Designing a minibinder against a Myxococcota DUF3568 family protein

The target is a DUF3568 family protein from Myxococcota, possibly just one domain of it.

Target sequence: MKRLSLAVAVTIGLGATAPAPAGAKSDKTVVYAVEKVFPAAVRFLRVDEGVKITEKDADAGYVMFELAQDGKTFPGALELVVAESSGRPAVKLVLRIEDRPSYVETAMLERLERKLRAELGSEPPPVKKTEPREEKPPQPTPPTR

The starting binder has 79 residues and three helices: NLEGMTAFQLMVALLRLIHRALRNRSGSEAGRRYRRVAREALEEKRAANDRPEEERARTYARLIRELAREERRARRASQ

Predicted complex (target, then binder):
Amino acid sequence: MKRLSLAVAVTIGLGATAPAPAGAKSDKTVVYAVEKVFPAAVRFLRVDEGVKITEKDADAGYVMFELAQDGKTFPGALELVVAESSGRPAVKLVLRIEDRPSYVETAMLERLERKLRAELGSEPPPVKKTEPREEKPPQPTPPTR
Amino acid sequence: NLEGMTAFQLMVALLRLIHRALRNRSGSEAGRRYRRVAREALEEKRAANDRPEEERARTYARLIRELAREERRARRASQ
Repeated sequence: MKRLSLAVAVTIGLGATAPAPAGAKSDKTVVYAVEKVFPAAVRFLRVDEGVKITEKDADAGYVMFELAQDGKTFPGALELVVAESSGRPAVKLVLRIEDRPSYVETAMLERLERKLRAELGSEPPPVKKTEPREEKPPQPTPPTR
Repeated sequence: NLEGMTAFQLMVALLRLIHRALRNRSGSEAGRRYRRVAREALEEKRAANDRPEEERARTYARLIRELAREERRARRASQ
């Protein structure tokens, strides 16, 4: 009757190299008071990252800067959004840099978080309404070298 | 003239307008309204932070127009 061509199910190959760096948002929450975070973030940008700060306003919760890379200038904005985490003062850090891939933003946020921890100390423990007494599971992580 | 601006450019323009409004020192009723509208715009901008780029751009553009309007009103009241 009719010949049957084998219908090849075309599986969309997402064989791209990036296993989802785009899944990371360019924001991060840190458990410190905004009054401590803002000056530390300004120092981090100016001193550690070496970017030029062009504008800042603690009340509006932003710092604007210019990132110089490869002979070009990329404008950036860091927002400090007042938040709360389990009864503790917190800040949601939102970073955008124009015309740069998101991994540049997330890497800078990770460096900022490390700097905040170094300057401001360990984050305070959460304030829980009940104490489940469940420590983290035993460390099951196999070594990866 | 907001046409053709990216969401990033609109965000920067909006934050600058908010900043300018919050630094306004007018004691008039128009000045107090201008600062209140700026604080509300900041909250709306922040609520939009996790939305898709097109939605963020529309929100930023609307807030920019609202703030520009309040700025002109406050400026006239201070003359």

The site lies mostly on the target's beta strands. Y62, M64, P75, G76, A77 and V81, with A60 in a loop, offer surface to pack against, among the charged E55, D57, E79, K92, R96 and E98. The binder meets it mainly with helices 1 and 2. All structures and outcomes here are computed, not measured. Each variant makes swaps in the incumbent, meaning the best binder so far.

Variant 1. L22R, R46H and N49W together give a predicted hold looser than the incumbent's. On helix 2, H46 hydrogen-bonds to target E79, but gives up arginine's salt bridge there and its bonds to the backbone of target A60 and L80. W49 gains packing against target K25, D27, V94 and R96, while position 22 on helix 1 stays marginal. The binder shifts and sheds contacts elsewhere, perhaps to accommodate the tryptophan.

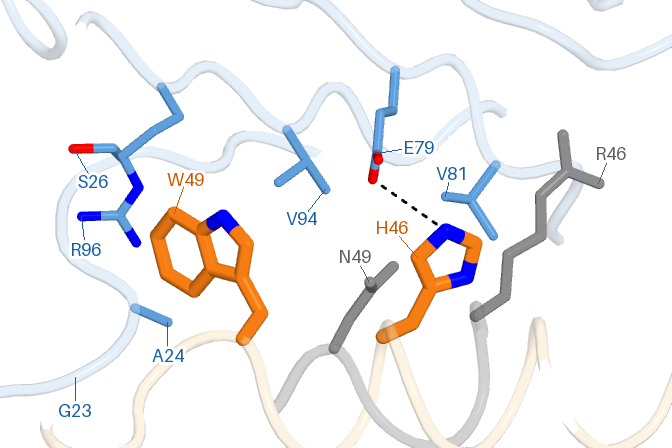
N49W and R46H near target E79, V81, V94 and R96, with old side chains gray, new ones orange and target residues blue. Dashes in these pictures mark polar contacts in a single prediction; the text goes by what most predictions agree on, which may be fewer bonds.

Variant 2. What E43A and R76E produce is tighter predicted binding, and both carry forward. Neither position, on helices 2 and 3 respectively, has a steady target contact before or after, so the effect is presumably indirect. Binder R23 gains a salt bridge to target D57 and binder H19 meets target A60, although some other contacts lapse.

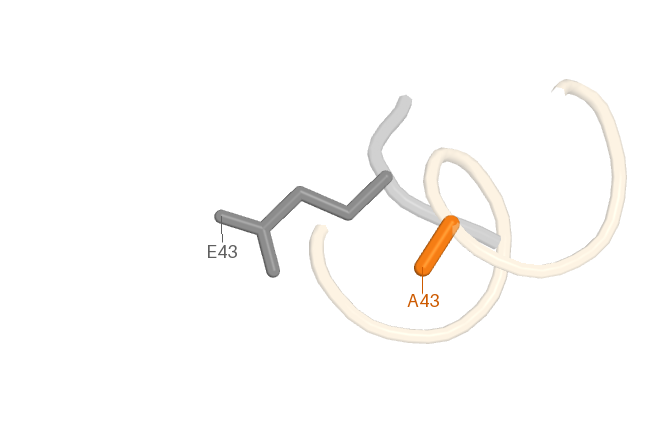
E43A, with no target residue close enough to draw.

Variant 3. Judged against the incumbent, the Q9Y variant's modelled hold is far looser. Q9 on helix 1 only grazes target E98, and with tyrosine the binder cannot be placed reliably. The ring may crowd the interface edge, but so faint a contact explains little.

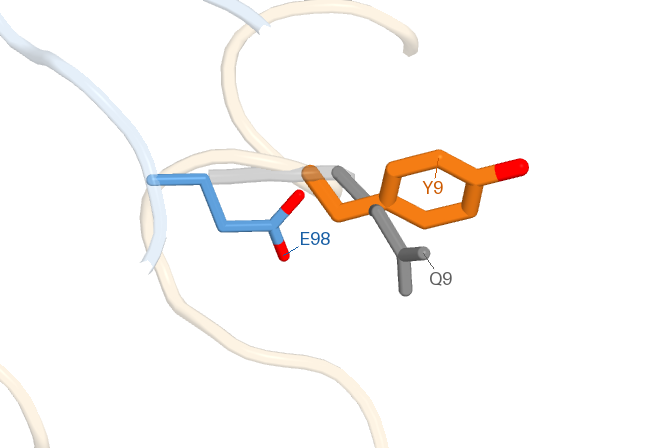
Q9Y laid onto the earlier pose, beside target E98.

Variant 4. Applied to the incumbent, A13M, R46Q and S78R are predicted to favor binding, and all are kept. Q46 still rests against target V81 but loses the salt bridge to target E79. Positions 13 and 78, on helices 1 and 3, have no lasting target contact either way. Binder L15 and L42 regain packing on target Y62 and A60 respectively, while binder R23 loses its bridge. No single swap can take the credit.

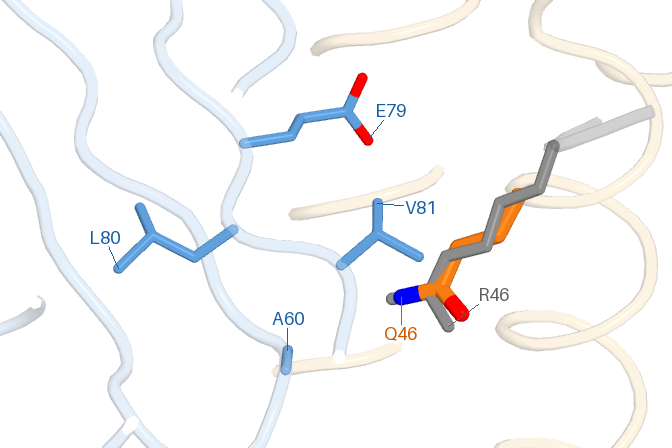
R46Q with target A60, E79, L80 and V81.

Variant 5. With N49V in place, the binder is expected to bind far worse. N49 on helix 2 has a backbone hydrogen bond with target R96, whereas valine hardly reaches that residue. The pose moves, and the salt bridge from binder D50 to target K92 goes. Valine branches close to the backbone, which may suit this helix end poorly.

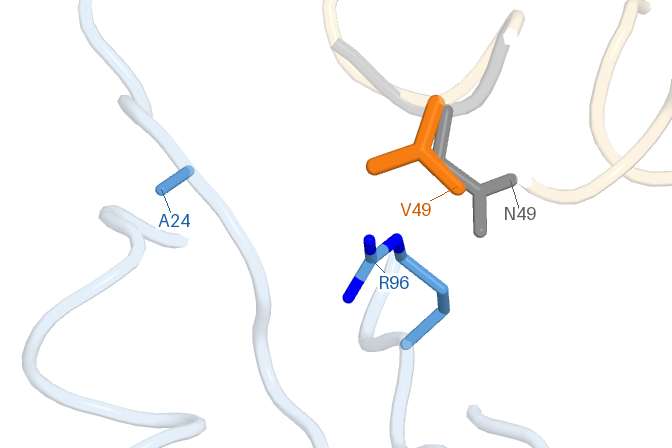
N49V near target A24 and R96, with the old binder laid onto the new pose.

Variant 6. As for R16K, L42F and K45L, the binder ends up far worse in the prediction, with no dependable docking. In the incumbent, R16 on helix 1 pairs with target E55, while L42 and K45 on helix 2 meet target A60 and E79. Leucine cannot replace a salt bridge, lysine has less reach than arginine, and phenylalanine needs extra room, so any of these could contribute.

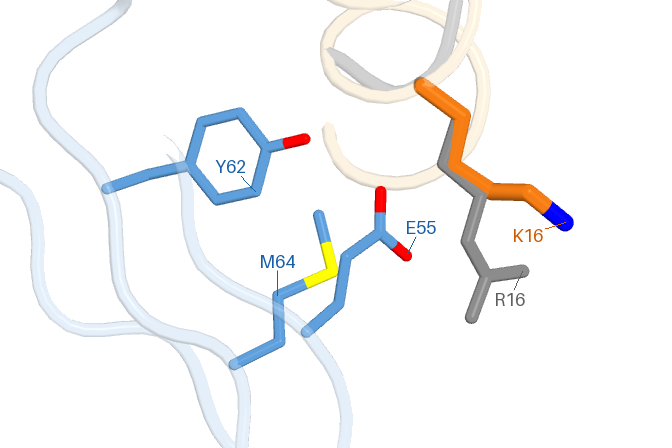
R16K laid onto the earlier pose, with target E55, Y62 and M64.

Variant 7. T6N, F8Y and M11E come out far looser than the incumbent in the model. Loop residue T6 loses its hydrogen bond to target E98. On helix 1, Y8 bonds to the backbone of target P75 and G76 but packs less broadly than phenylalanine. E11 trades methionine's packing on target R96 for a salt bridge, yet also sits near the negative target E79, which may cancel the benefit.

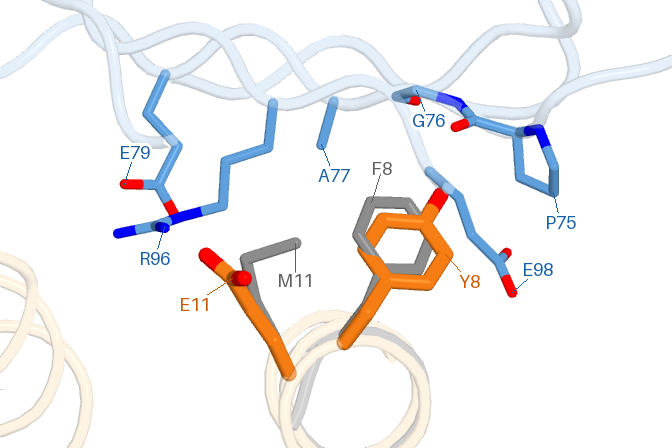
F8Y and M11E with target P75, G76, E79, R96 and E98.

Variant 8. What F8D and R39K produce is far weaker predicted binding, without a credible pose. F8 lies against target P75, G76, R96 and E98, whereas R39 on helix 2 has no steady contact. Replacing that ring with a small acid near target E98 is the likelier cause, though it is not tested alone.

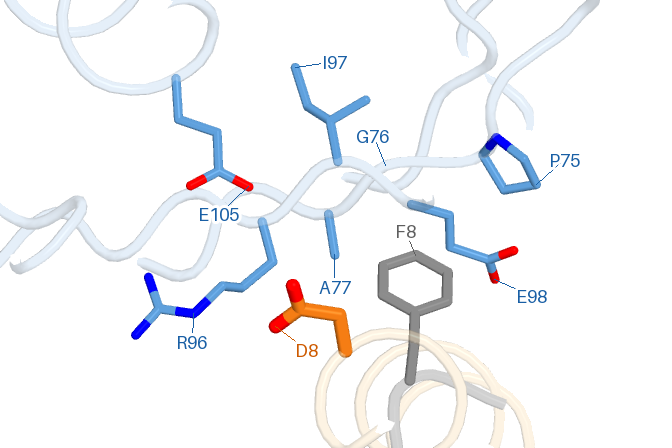
F8D with target P75, G76, A77, R96 and E98.

Variant 9. Against the incumbent, the variant with V12W, H19Y and L42V has a looser computed hold. On helix 1, W12 extends from target M64 to P75 and G76. Y19 gives up histidine's hydrogen bond to target D57, instead packing on target E55 and K56 and making a backbone bond with target Y62. The shorter V42 only brushes target A60, and binder N49 loses its bond with target R96. The added packing apparently fails to cover the losses.

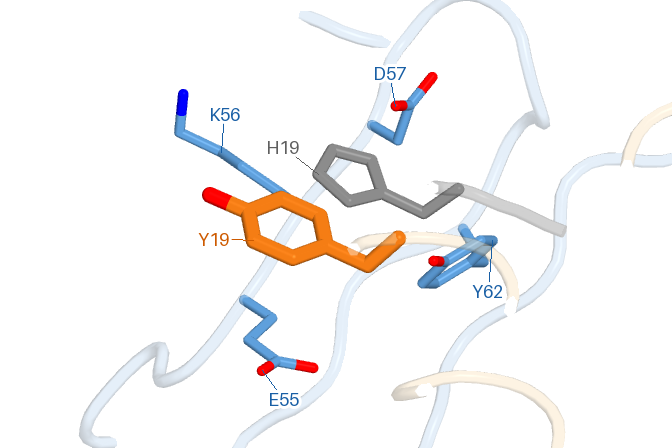
H19Y with target E55, K56, D57 and Y62.

Variant 10. Applied alone, R56K strongly disfavors predicted binding. Either side chain puts a positive charge from helix 3 near target R96, so the apparent repulsion remains. The binder repositions, but the contacts do not explain so large a drop.

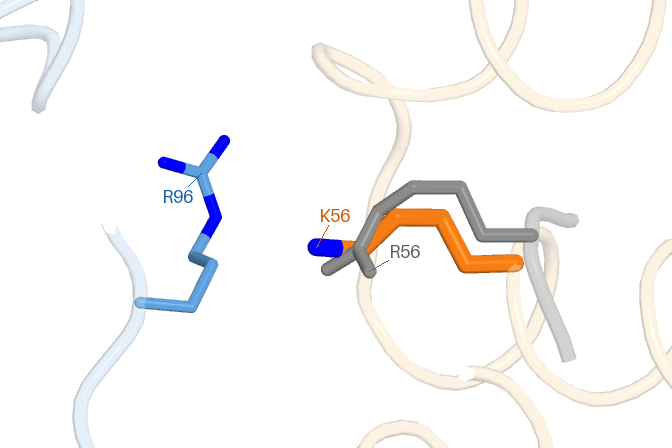
R56K beside target R96.

Variant 11. With only F8Y in place, the binder is expected to bind far worse. Tyrosine keeps the ring's contacts, adds target A77 and hydrogen-bonds to the backbone of target G76. One reading is that burying the hydroxyl costs more in lost contact with water than the new bond repays. This swap could also account for much of the loss in variant 7.

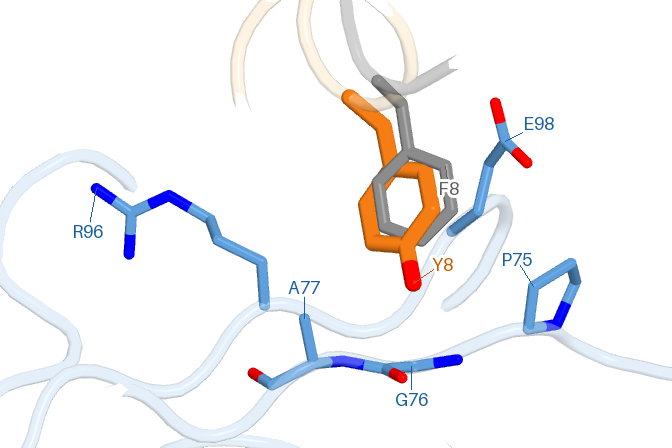
F8Y with target P75, G76, A77, R96 and E98.

Variant 12. As for T6I, L15H and Q46R, predicted binding ends up far worse, and no trustworthy pose emerges. Isoleucine lacks the hydroxyl that T6 can offer target E98, and histidine brings polarity to the spot where L15 on helix 1 covers target Y62 and M64. Both seem likelier causes than R46, which sits against target V81 in earlier designs.

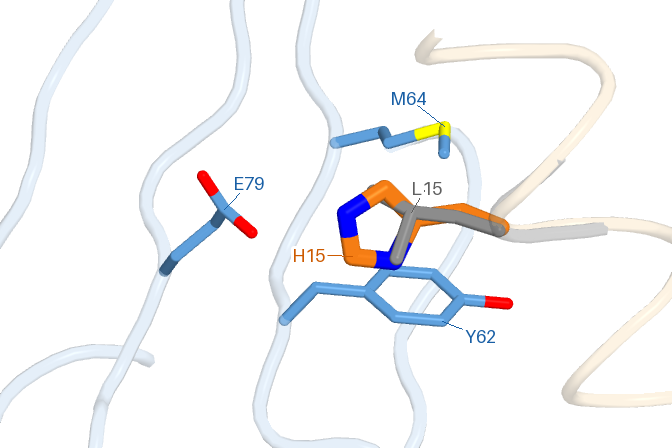
L15H laid onto the earlier pose, with target Y62, M64 and E79.

Variant 13. Compared with the incumbent, V12I gives a far looser modelled hold. Both side chains rest on target M64, so the contacts offer no explanation. Possibly there is little room for even one more carbon.

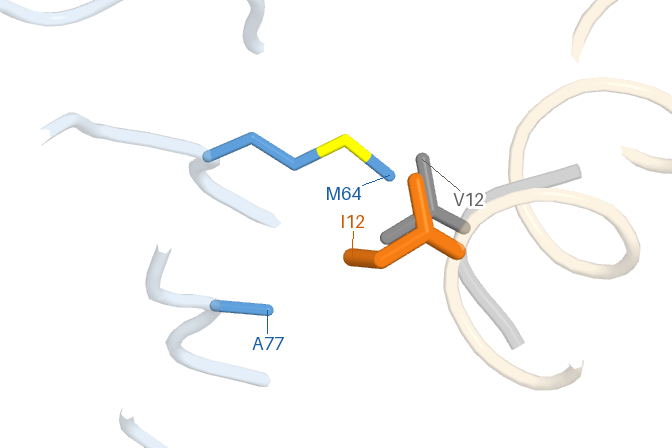
V12I with target M64 and A77.

Variant 14. Applied together, L42I and R56M heavily disfavor computed binding. I42 loses leucine's contact with target A60, while M56 removes the like charge near target R96 and scarcely touches it. The binder moves, and its D50 parts from target K92. Any relief from repulsion seems outweighed, though the two swaps cannot be separated.

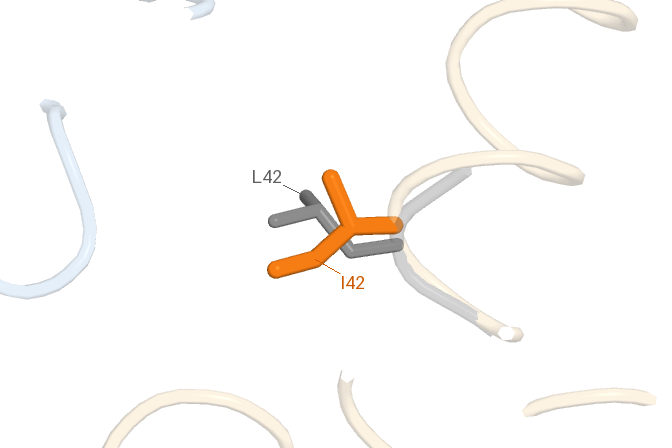
L42I with the old binder laid onto the new pose and no target residue close enough to draw.

Variant 15. With L15F in place, the binder is predicted to bind better and becomes the incumbent. The ring keeps leucine's packing on target Y62 and M64 and also reaches target E79. Binder F8 gains target A77 and binder N49 hydrogen-bonds to target E79, although binder H19 leaves target Y62. A broader nonpolar side chain plausibly covers these strands more fully.

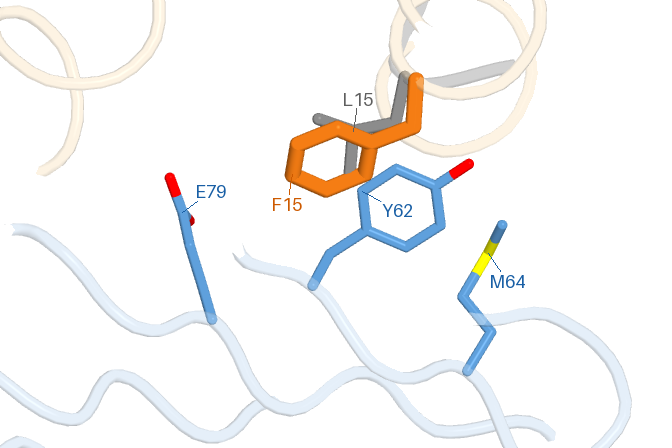
L15F with target Y62, M64 and E79.

Variant 16. As for K45P, the binder ends up far worse in the model, with no reliable placement. K45 both packs against target E79 and forms a salt bridge with it. Proline removes that charge and probably distorts helix 2 as well.

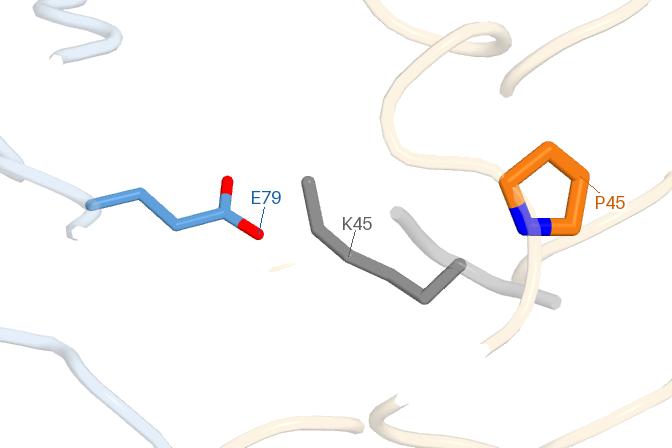
K45P laid onto the earlier pose, beside target E79.

The best design is variant 15, carrying A13M, L15F, E43A, R46Q, R76E and S78R. It is predicted to bind far better than the start, and its interface is modelled with confidence.

Final sequence: NLEGMTAFQLMVMLFRLIHRALRNRSGSEAGRRYRRVAREALAEKQAANDRPEEERARTYARLIRELAREERRAREARQ

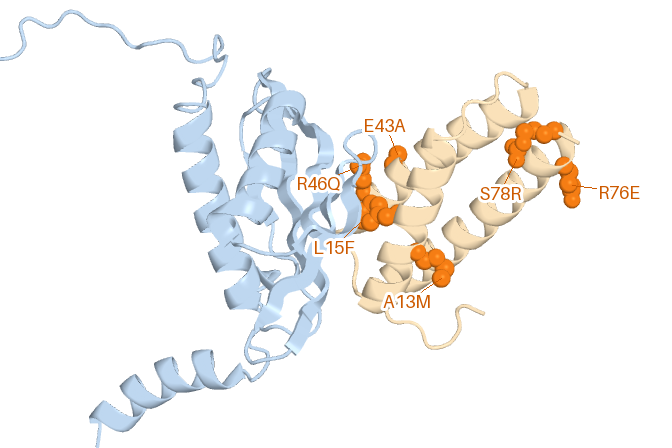
The final complex, with the target pale blue, the binder pale orange and side chains that differ from the start as orange spheres.

So what does this target want? The predictions favor a closely fitted nonpolar face on helix 1: F8 over target P75, G76 and A77, M11 against target R96, a small V12 on target M64, and an aromatic F15 across target Y62, M64 and E79. Single swaps support phenylalanine over tyrosine at 8, valine over isoleucine at 12, and phenylalanine over leucine at 15.

Around that face, they favor polar partners: binder R16 for target E55, H19 for target D57, K45 for target E79, N49 for target E79 and R96, and D50 for target K92. Binder L42 and Q46 cover target A60 and V81. Most of these assignments rest on contacts or combined swaps, so they are less certain. The predictions argue against polar groups in the nonpolar face, extra bulk at binder positions 9 and 12, proline at 45, valine at 49, and replacing binder R56 merely because its charge looks misplaced.